Client: The target is an EthD domain-containing protein from Alphaproteobacteria.

Target sequence: MTITVTVMYPNTPGSNFDLDYYLTTHKELVGKTMGSSIINMKVIKGLGTPDPDAAAPFQIMAILEFESIETLHKAMSEHSEEVLGDIPNFTDIKPIVQFSENLN

Starting nanobody, numbered sequentially along the chain: EVQLVESGGGLVQPGGSLRLSCAASGRTIAFAPMGWFRQAPGQEREFVALISYFGDRIDYSDSAKGRFTISRDNAKNTVYLQMNSLKPEDTGVYFCAARDYKTKEFAYWGQGTQVTVSS

Folding the sequences together gives this model.
């Protein structure tokens, strides 16, 4: 059963997010550390909601797929310190992180 | 700026329990693995326990295993050490520490809290 990790950066007024660093330096770090364990990785930018007057709740989301919960736990135990430690280099936002089981 | 502030130390009888707390602040250590160390008079500082940000990695020294439990509350930026079945050998100053992710060394330290286990 494949597992999806969703990393969500809230669209908080006054917050900072260095997208160039994220898409280059941070993405390369994730690839070097966890890349052998990741089946698929997608980064998406918030555009809005069906309410035209509301901003997207999340400005950036990363969506990563792992083979199993065991593979995810191993990758986290070996590499999460380095990956999480890099976050202050590109944002002052504390991401929301959710692990999900793929149902289809 | 990094700040680590320990509390919860005190005097306790052998066999007793204490719960230490460490309030952590600072962007540099926001996601850092956190640990507890201790130092008895005339001795070198020694490792007690470590917990990763998500709690998926927890390590204990041999002397702590089975008696001490490290935990963290990331919403409060606080790390805890529950110490049970305390022995006179556990007497010392207990320090909270945060790891630098680049060097993998504990680089940030609190001032410590005194734990005394004595009849």
């Amino acid at each position: 059963m494949t597992i999806t990790v969703t990393v969500m950066y809230p669209n908080t007024p006054g917050s900072n997010f260095d997208l160039d660093y994220y898409l280059t330096t941070h993405k390369e770090l994730v690839g070097k550390t966890m890349g052998s364990s990741i089946i698929n990785m997608k980064v998406i930018k918030g555009l809005g909601t069906p309410d035209p007057d509301a901003a997207a709740p999340f400005q950036i989301m990363a969506i990563l797929e792992f083979e199993s919960i065991e593979t995810l736990h191993k990758a986290m135990s070996e590499h999460s310190e380095e990956v999480l430690g890099d976050i202050p280099n590109f944002t002052d936002i504390k991401p929301i992180v959710q692990f999900s089981e793929n149902l289809n | 700026e990094v700040q680590l502030v320990e509390s919860g130390g005190g005097l306790v009888q052998p066999g007793g329990s204490l719960r230490l707390s460490c309030a952590a602040s600072g962007r540099t250590i926001a996601f850092a693995p956190m640990g507890w160390f201790r130092q008895a008079p005339g001795q070198e500082r020694e490792f007690v326990a470590l917990i990763s940000y998500f709690g998926d990695r927890i390590d204990y020294s041999d002397s702590a295993k089975g008696r001490f439990t490290i935990s963290r509350d990331n919403a409060k930026n606080t790390v805890y050490l529950q110490m049970n079945s305390l022995k006179p050998e556990d007497t010392g100053v207990y320090f909270c520490a945060a790891r630098d992710y680049k060097t993998k060394e504990f680089a940030y330290w609190g001032q410590g809290t005194q734990v005394t286990v004595s009849s």

All structures and binding changes here are computed predictions, not measurements.

How should a mutant with Phe31Ile and Tyr101Glu rank against the starting nanobody?

Consultant: Far below it in predicted binding. The binder's Phe31, in CDR1, lies against the target's Leu84, Ile87, Pro88, Lys94 and Pro95. Tyr101, in CDR3, covers the target's Glu81, Glu82, Gly85 and Asp86 and hydrogen-bonds to Asn89. The mutant has no reliable placement. That acidic patch would probably repel glutamate, though losing the ring at 31 may also hurt.

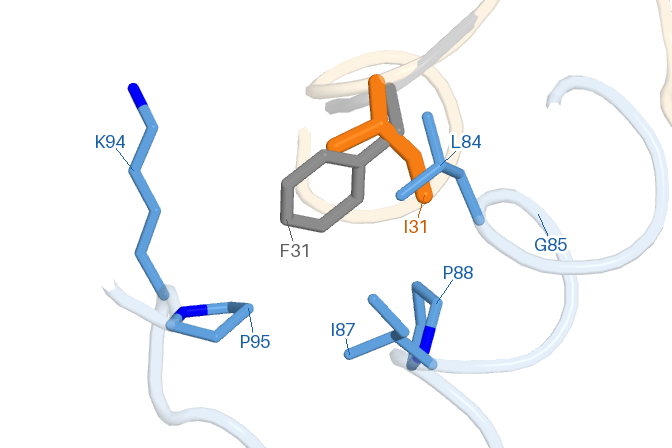
Phe31Ile, with the old side chain gray, the new one orange, and target residues including Leu84, Ile87 and Pro88 blue. Only one of the repeated predictions is pictured each time, with dashes for its possible hydrogen bonds; a bond that most other predictions lack is treated as absent in the text.

Client: What's the binding outcome of Phe31Ile with Pro33His?

Consultant: A large predicted reduction. Pro33, also in CDR1, rests against the target's Glu81, and the mutant's contacts are uncertain. Histidine may be too bulky there, or branched isoleucine may cover the target's Leu84 and Pro88 less well than a flat ring.

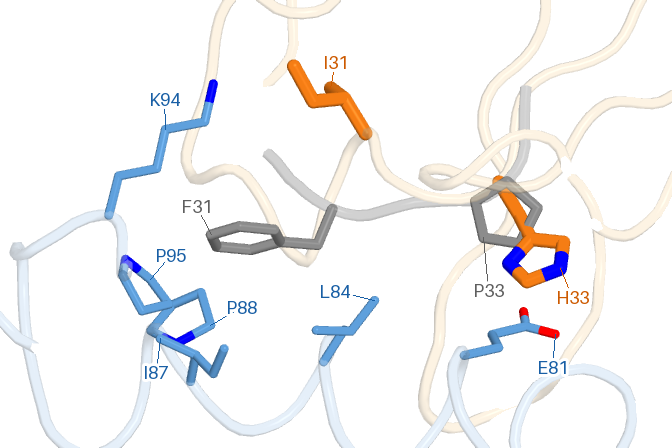
Phe31Ile and Pro33His beside the target's Glu81, Leu84, Ile87 and Pro88.

Client: So if I introduce Asp100Asn and Tyr101Thr, does binding go down?

Consultant: Yes, it is predicted to drop. The binder sits differently, and neither new CDR3 residue keeps a consistent contact. Asp100 only grazes the target's Glu81 to begin with, so the likelier cause is losing Tyr101's broad contact and its hydrogen bond to the target's Asn89.

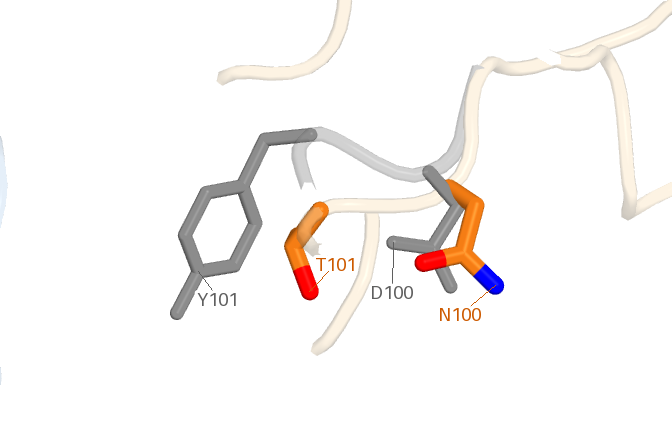
Asp100Asn and Tyr101Thr on the binder, with no target residues drawn.

Client: Do Phe31Tyr and Phe54Ile strengthen the binder's hold on the target?

Consultant: Yes, they strengthen modelled binding, and both carry forward into the best design so far. Tyr31 keeps a ring against the target's Leu84, Ile87 and Pro88, though here without Lys94 and Pro95. In CDR2, Phe54 reaches the target's Met76, Leu84 and Val97, whereas Ile54 meets only Met76. The binder's Asp56 also loosens its contact with Met76.

These thinner contacts don't explain the gain. A smaller hydrophobic residue at 54 might seat more comfortably, but neither edit can be credited alone.

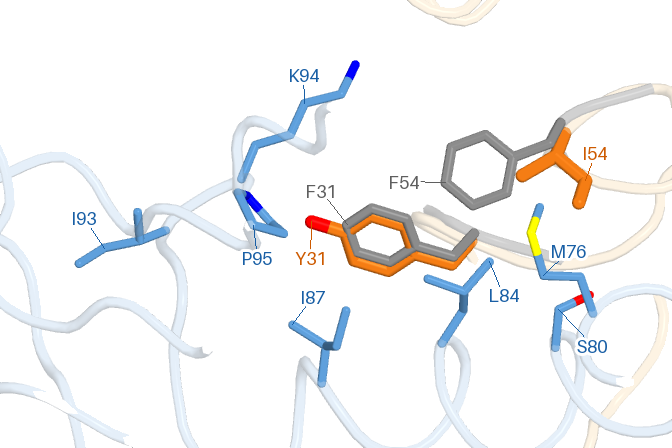
Phe31Tyr and Phe54Ile with target residues including Met76, Leu84, Ile87 and Lys94.

Client: Is a mutant with Arg27Met and Tyr101Phe a poorer binder than the best design so far?

Consultant: Yes, it is predicted to be much poorer, with no dependable binding position. Arg27, in CDR1, hydrogen-bonds to the target's backbone at Pro88 and Thr91 and leans on Pro88 and Asp92. Methionine has neither its charge nor its hydrogen-bond donors. Phenylalanine keeps the ring at 101 but lacks a hydroxyl to offer the target's Asn89. Either loss could matter.

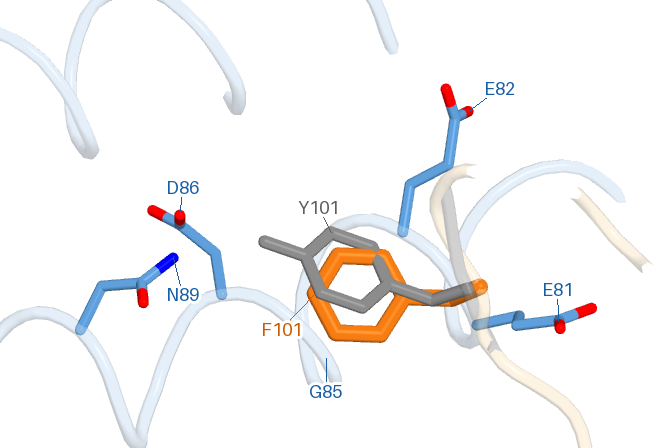
Tyr101Phe beside the target's Glu81, Glu82, Gly85, Asp86 and Asn89.

Client: Tyr53His with Arg99Gly: keep or toss?

Consultant: Toss; computed binding worsens sharply. Tyr53, in CDR2, touches the target's Leu84 and hydrogen-bonds to Lys94, while Arg99, in CDR3, forms a salt bridge with the target's Glu81. The mutant cannot be placed with confidence. Glycine cannot form that bridge and may loosen the loop, and histidine offers Leu84 a smaller, more polar ring.

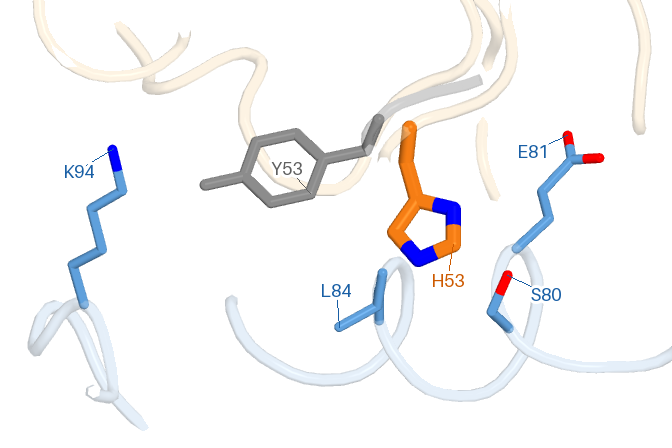
Tyr53His with the target's Ser80, Glu81, Leu84 and Lys94.

Client: Where does Asp56Tyr with Lys104Asn rank against the best design so far?

Consultant: Far below it in expected binding, with no clear docking arrangement. Asp56, in CDR2, only brushes the target's Met76 and Ser77, and Lys104, in CDR3, lies against the target's Glu81. Tyrosine may crowd the target's helix, while asparagine takes length and positive charge away from an acidic neighbour.

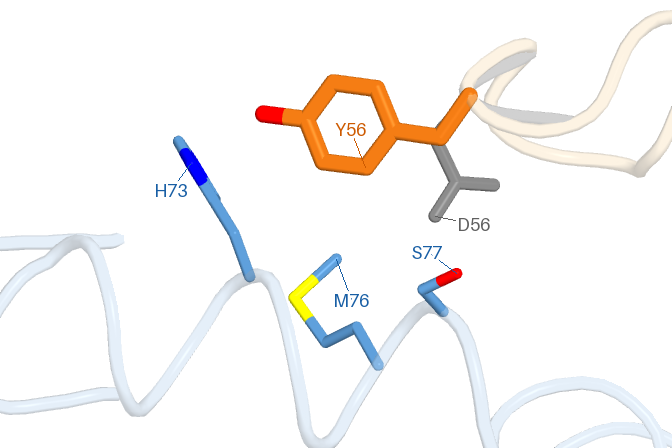
Asp56Tyr near the target's His73, Met76 and Ser77.

Client: What happens to binding with Arg27Leu and Arg99Tyr?

Consultant: A steep reduction is predicted, and the new contacts are unresolved. Leucine cannot reproduce Arg27's hydrogen bonds to the target's backbone, and tyrosine cannot replace Arg99's salt bridge to the target's Glu81. Both edits remove positive charge beside acidic target residues, which plausibly contributes.

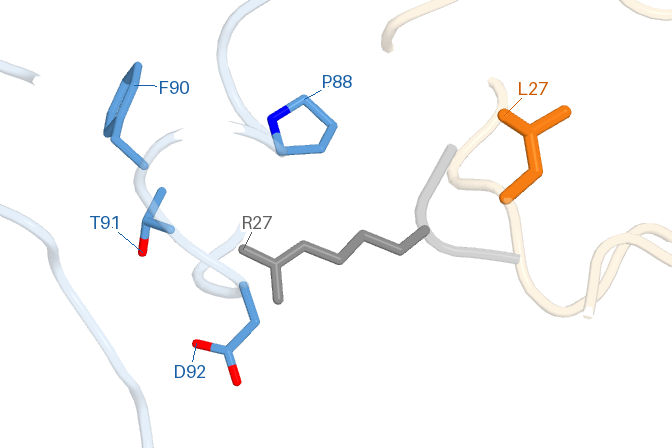
Arg27Leu beside the target's Pro88, Phe90, Thr91 and Asp92.

Client: If I introduce Tyr31Ala and Pro33Ala, does binding go down?

Consultant: Yes, modelled binding drops heavily, and no convincing complex emerges. Tyr31 covers the target's Leu84, Ile87 and Pro88, and Pro33 meets its Glu81. A methyl group at 31 would probably leave much of that hydrophobic patch bare, though this mutant alone cannot separate the two edits.

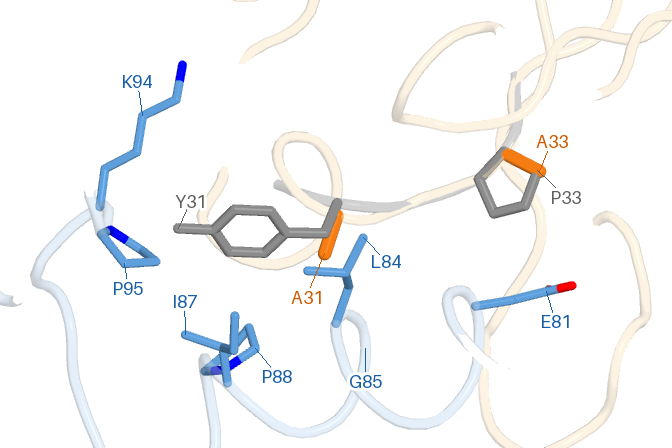
Tyr31Ala and Pro33Ala with target residues including Glu81, Leu84, Ile87 and Pro88.

Client: Does Tyr31Phe with Tyr101Glu tighten the hold?

Consultant: No, predicted binding gets much weaker. The binder shifts, so that Phe31 meets the target's Ile69, Leu72, His73 and Phe99 instead of the patch around Leu84. Glu101 makes no lasting contact, where tyrosine spans the acidic stretch. Since phenylalanine at 31 fits the original site in the starting design, I suspect mainly the negative charge and missing ring at 101.

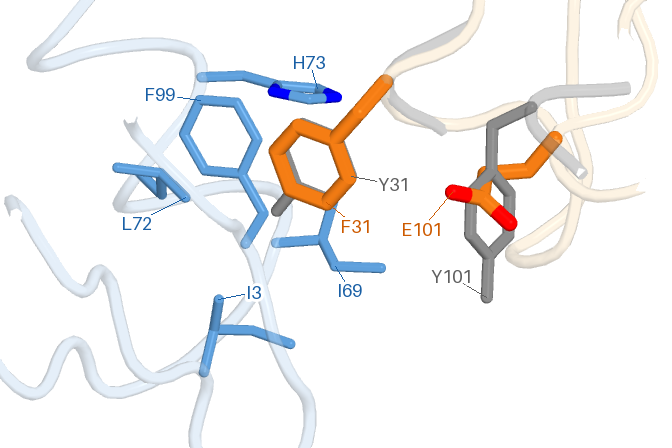
Tyr31Phe and Tyr101Glu, shown with the target's Ile3, Ile69, Leu72, His73 and Phe99.

Client: Is the mutant with Arg27Lys and Pro33Ala a poorer binder than the best design so far?

Consultant: No, it is predicted to be a better one, so both edits carry forward alongside Tyr31 and Ile54. Lys27 gives up arginine's hydrogen bonds and only skims the target's Pro88 and Asp92. Ala33 touches the target's Glu81 more lightly than proline does.

The contacts don't account for the improvement, but they suggest those hydrogen bonds are dispensable. Lysine keeps the positive charge, and alanine might let CDR1 relax. Its acceptance here also points to Tyr31Ala as the likelier problem in the double alanine mutant.

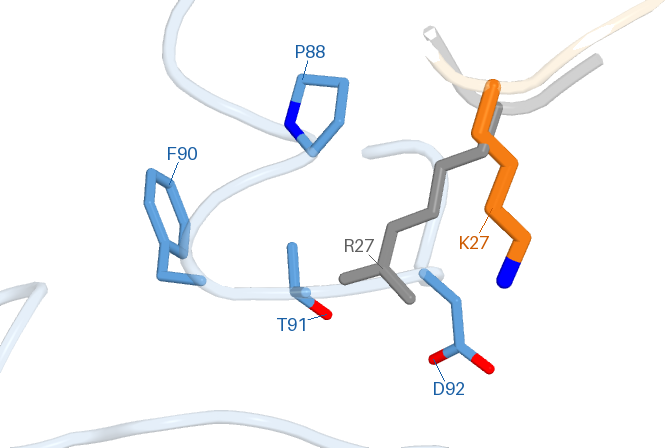
Arg27Lys beside the target's Pro88, Phe90, Thr91 and Asp92.

Client: Tyr53Ala with Tyr101Val: keep or toss, binding-wise?

Consultant: Toss; binding is expected to worsen greatly, and the binder's position becomes uncertain. Alanine removes the ring resting on the target's Leu84. Valine is probably too short to cover the target's helix from Glu81 to Asp86, and its side chain cannot hydrogen-bond to Asn89.

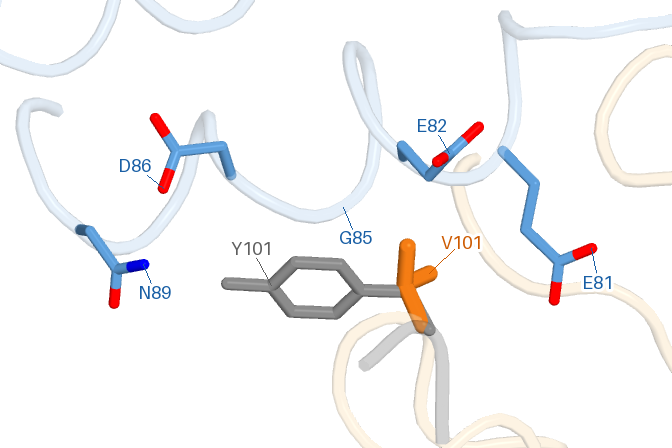
Tyr101Val with the target's Glu81, Glu82, Gly85, Asp86 and Asn89.

Client: How should Asp56Asn with Tyr101Asn rank?

Consultant: Far below the best design so far in computed binding, without a trustworthy placement. The edit at 56 is modest, at a residue that hardly reaches the target's Met76 and Ser77, so suspicion falls on 101. Asparagine can form hydrogen bonds, but it lacks the reach and flat surface that tyrosine lays over the target's Gly85.

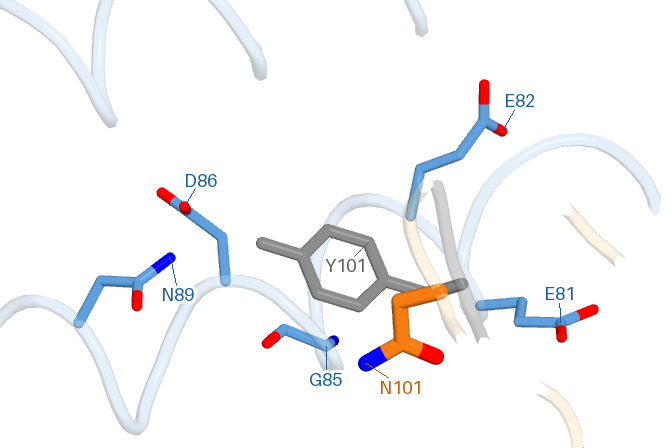
Tyr101Asn near the target's Glu81, Glu82, Gly85, Asp86 and Asn89.

Client: What's the binding outcome of Arg99His with Lys104Gln?

Consultant: A large reduction in the prediction. Both original side chains are positive and meet the target's Glu81, Arg99 through a salt bridge. The mutant's contacts can't be assigned, but glutamine is neutral and histidine mostly so, which makes lost attraction to Glu81 a reasonable explanation.

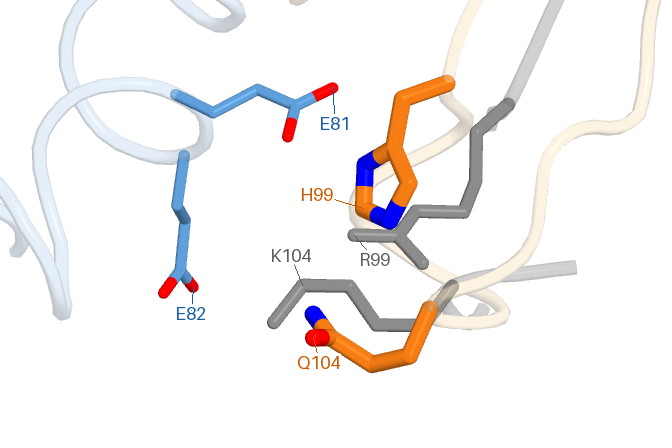
Arg99His and Lys104Gln with the target's Glu81 and Glu82.

Client: So if I introduce Lys27Tyr and Ala33Arg, does binding go down?

Consultant: Yes, it is expected to fall steeply, with no well-defined complex. Lys27 sits lightly by the target's Pro88 and Asp92, and Ala33 by its Glu81. Arginine might seem a natural partner for that glutamate, but there may be no room for it. Tyrosine at 27 also removes a positive charge.

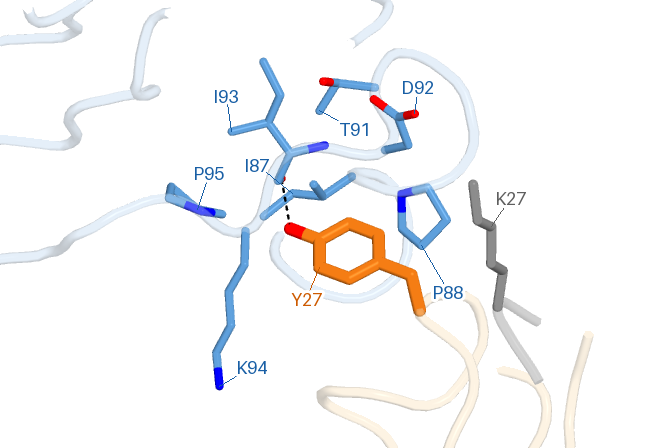
Lys27Tyr with target residues including Pro88, Thr91, Asp92 and Lys94.

Client: Do Tyr31Arg and Ala33Tyr strengthen the hold on the target?

Consultant: No, modelled binding gets far weaker, and the binder has no assured position. Arginine would put a charge where Tyr31 covers the target's hydrophobic Leu84, Ile87 and Pro88 and touches its positive Lys94. Tyrosine at 33 may crowd the target's Glu81, which alanine only grazes.

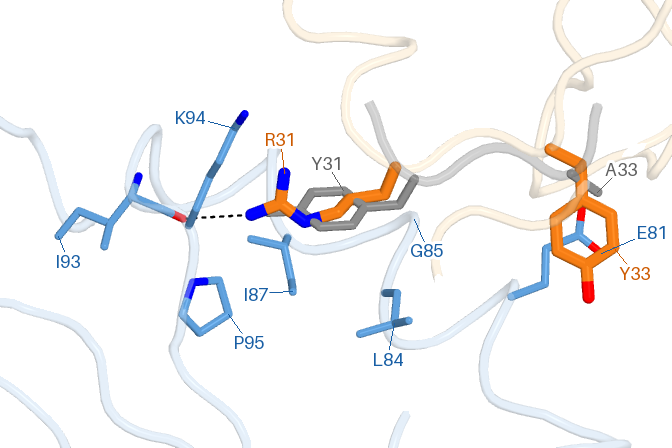
Tyr31Arg and Ala33Tyr with target residues including Glu81, Leu84, Ile87 and Lys94.

Client: Which design is best overall?

Consultant: The one carrying Arg27Lys, Phe31Tyr, Pro33Ala and Phe54Ile. It is predicted to bind far better than the start, with a confidently modelled interface.

Final sequence: EVQLVESGGGLVQPGGSLRLSCAASGKTIAYAAMGWFRQAPGQEREFVALISYIGDRIDYSDSAKGRFTISRDNAKNTVYLQMNSLKPEDTGVYFCAARDYKTKEFAYWGQGTQVTVSS

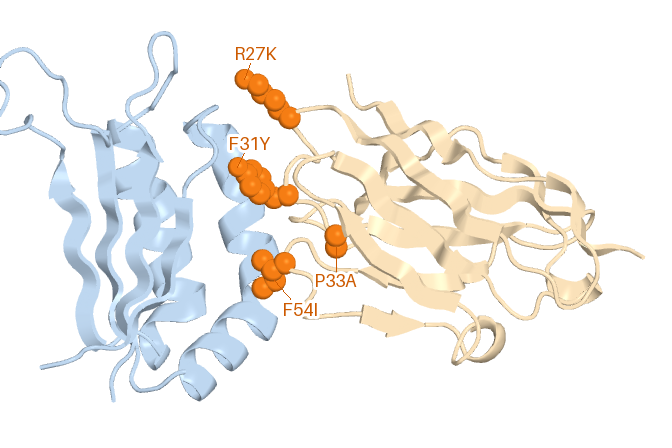
The whole final complex, with the target pale blue, the binder pale orange and the side chains that differ from the start as orange spheres.

Client: What does this target want from a binder?

Consultant: The edits all come in pairs, so preferences at single positions are inferences. On the target's acidic helical face, the predictions favor the binder's Tyr101, lying over Gly85 and hydrogen-bonding to Asn89, with positive Arg99 and Lys104 beside Glu81. For the hydrophobic surface, they favor an aromatic residue at 31 over the target's Leu84, Ile87 and Pro88, with Tyr53 on its Leu84 and Ile54 on its Met76. Where contact is light, they favor a positive residue at binder position 27 and a small one at 33.

They argue against replacing the binder's Tyr101, removing the rings at 31 or 53, adding bulk at 33, or neutralizing the charges facing the target's Glu81.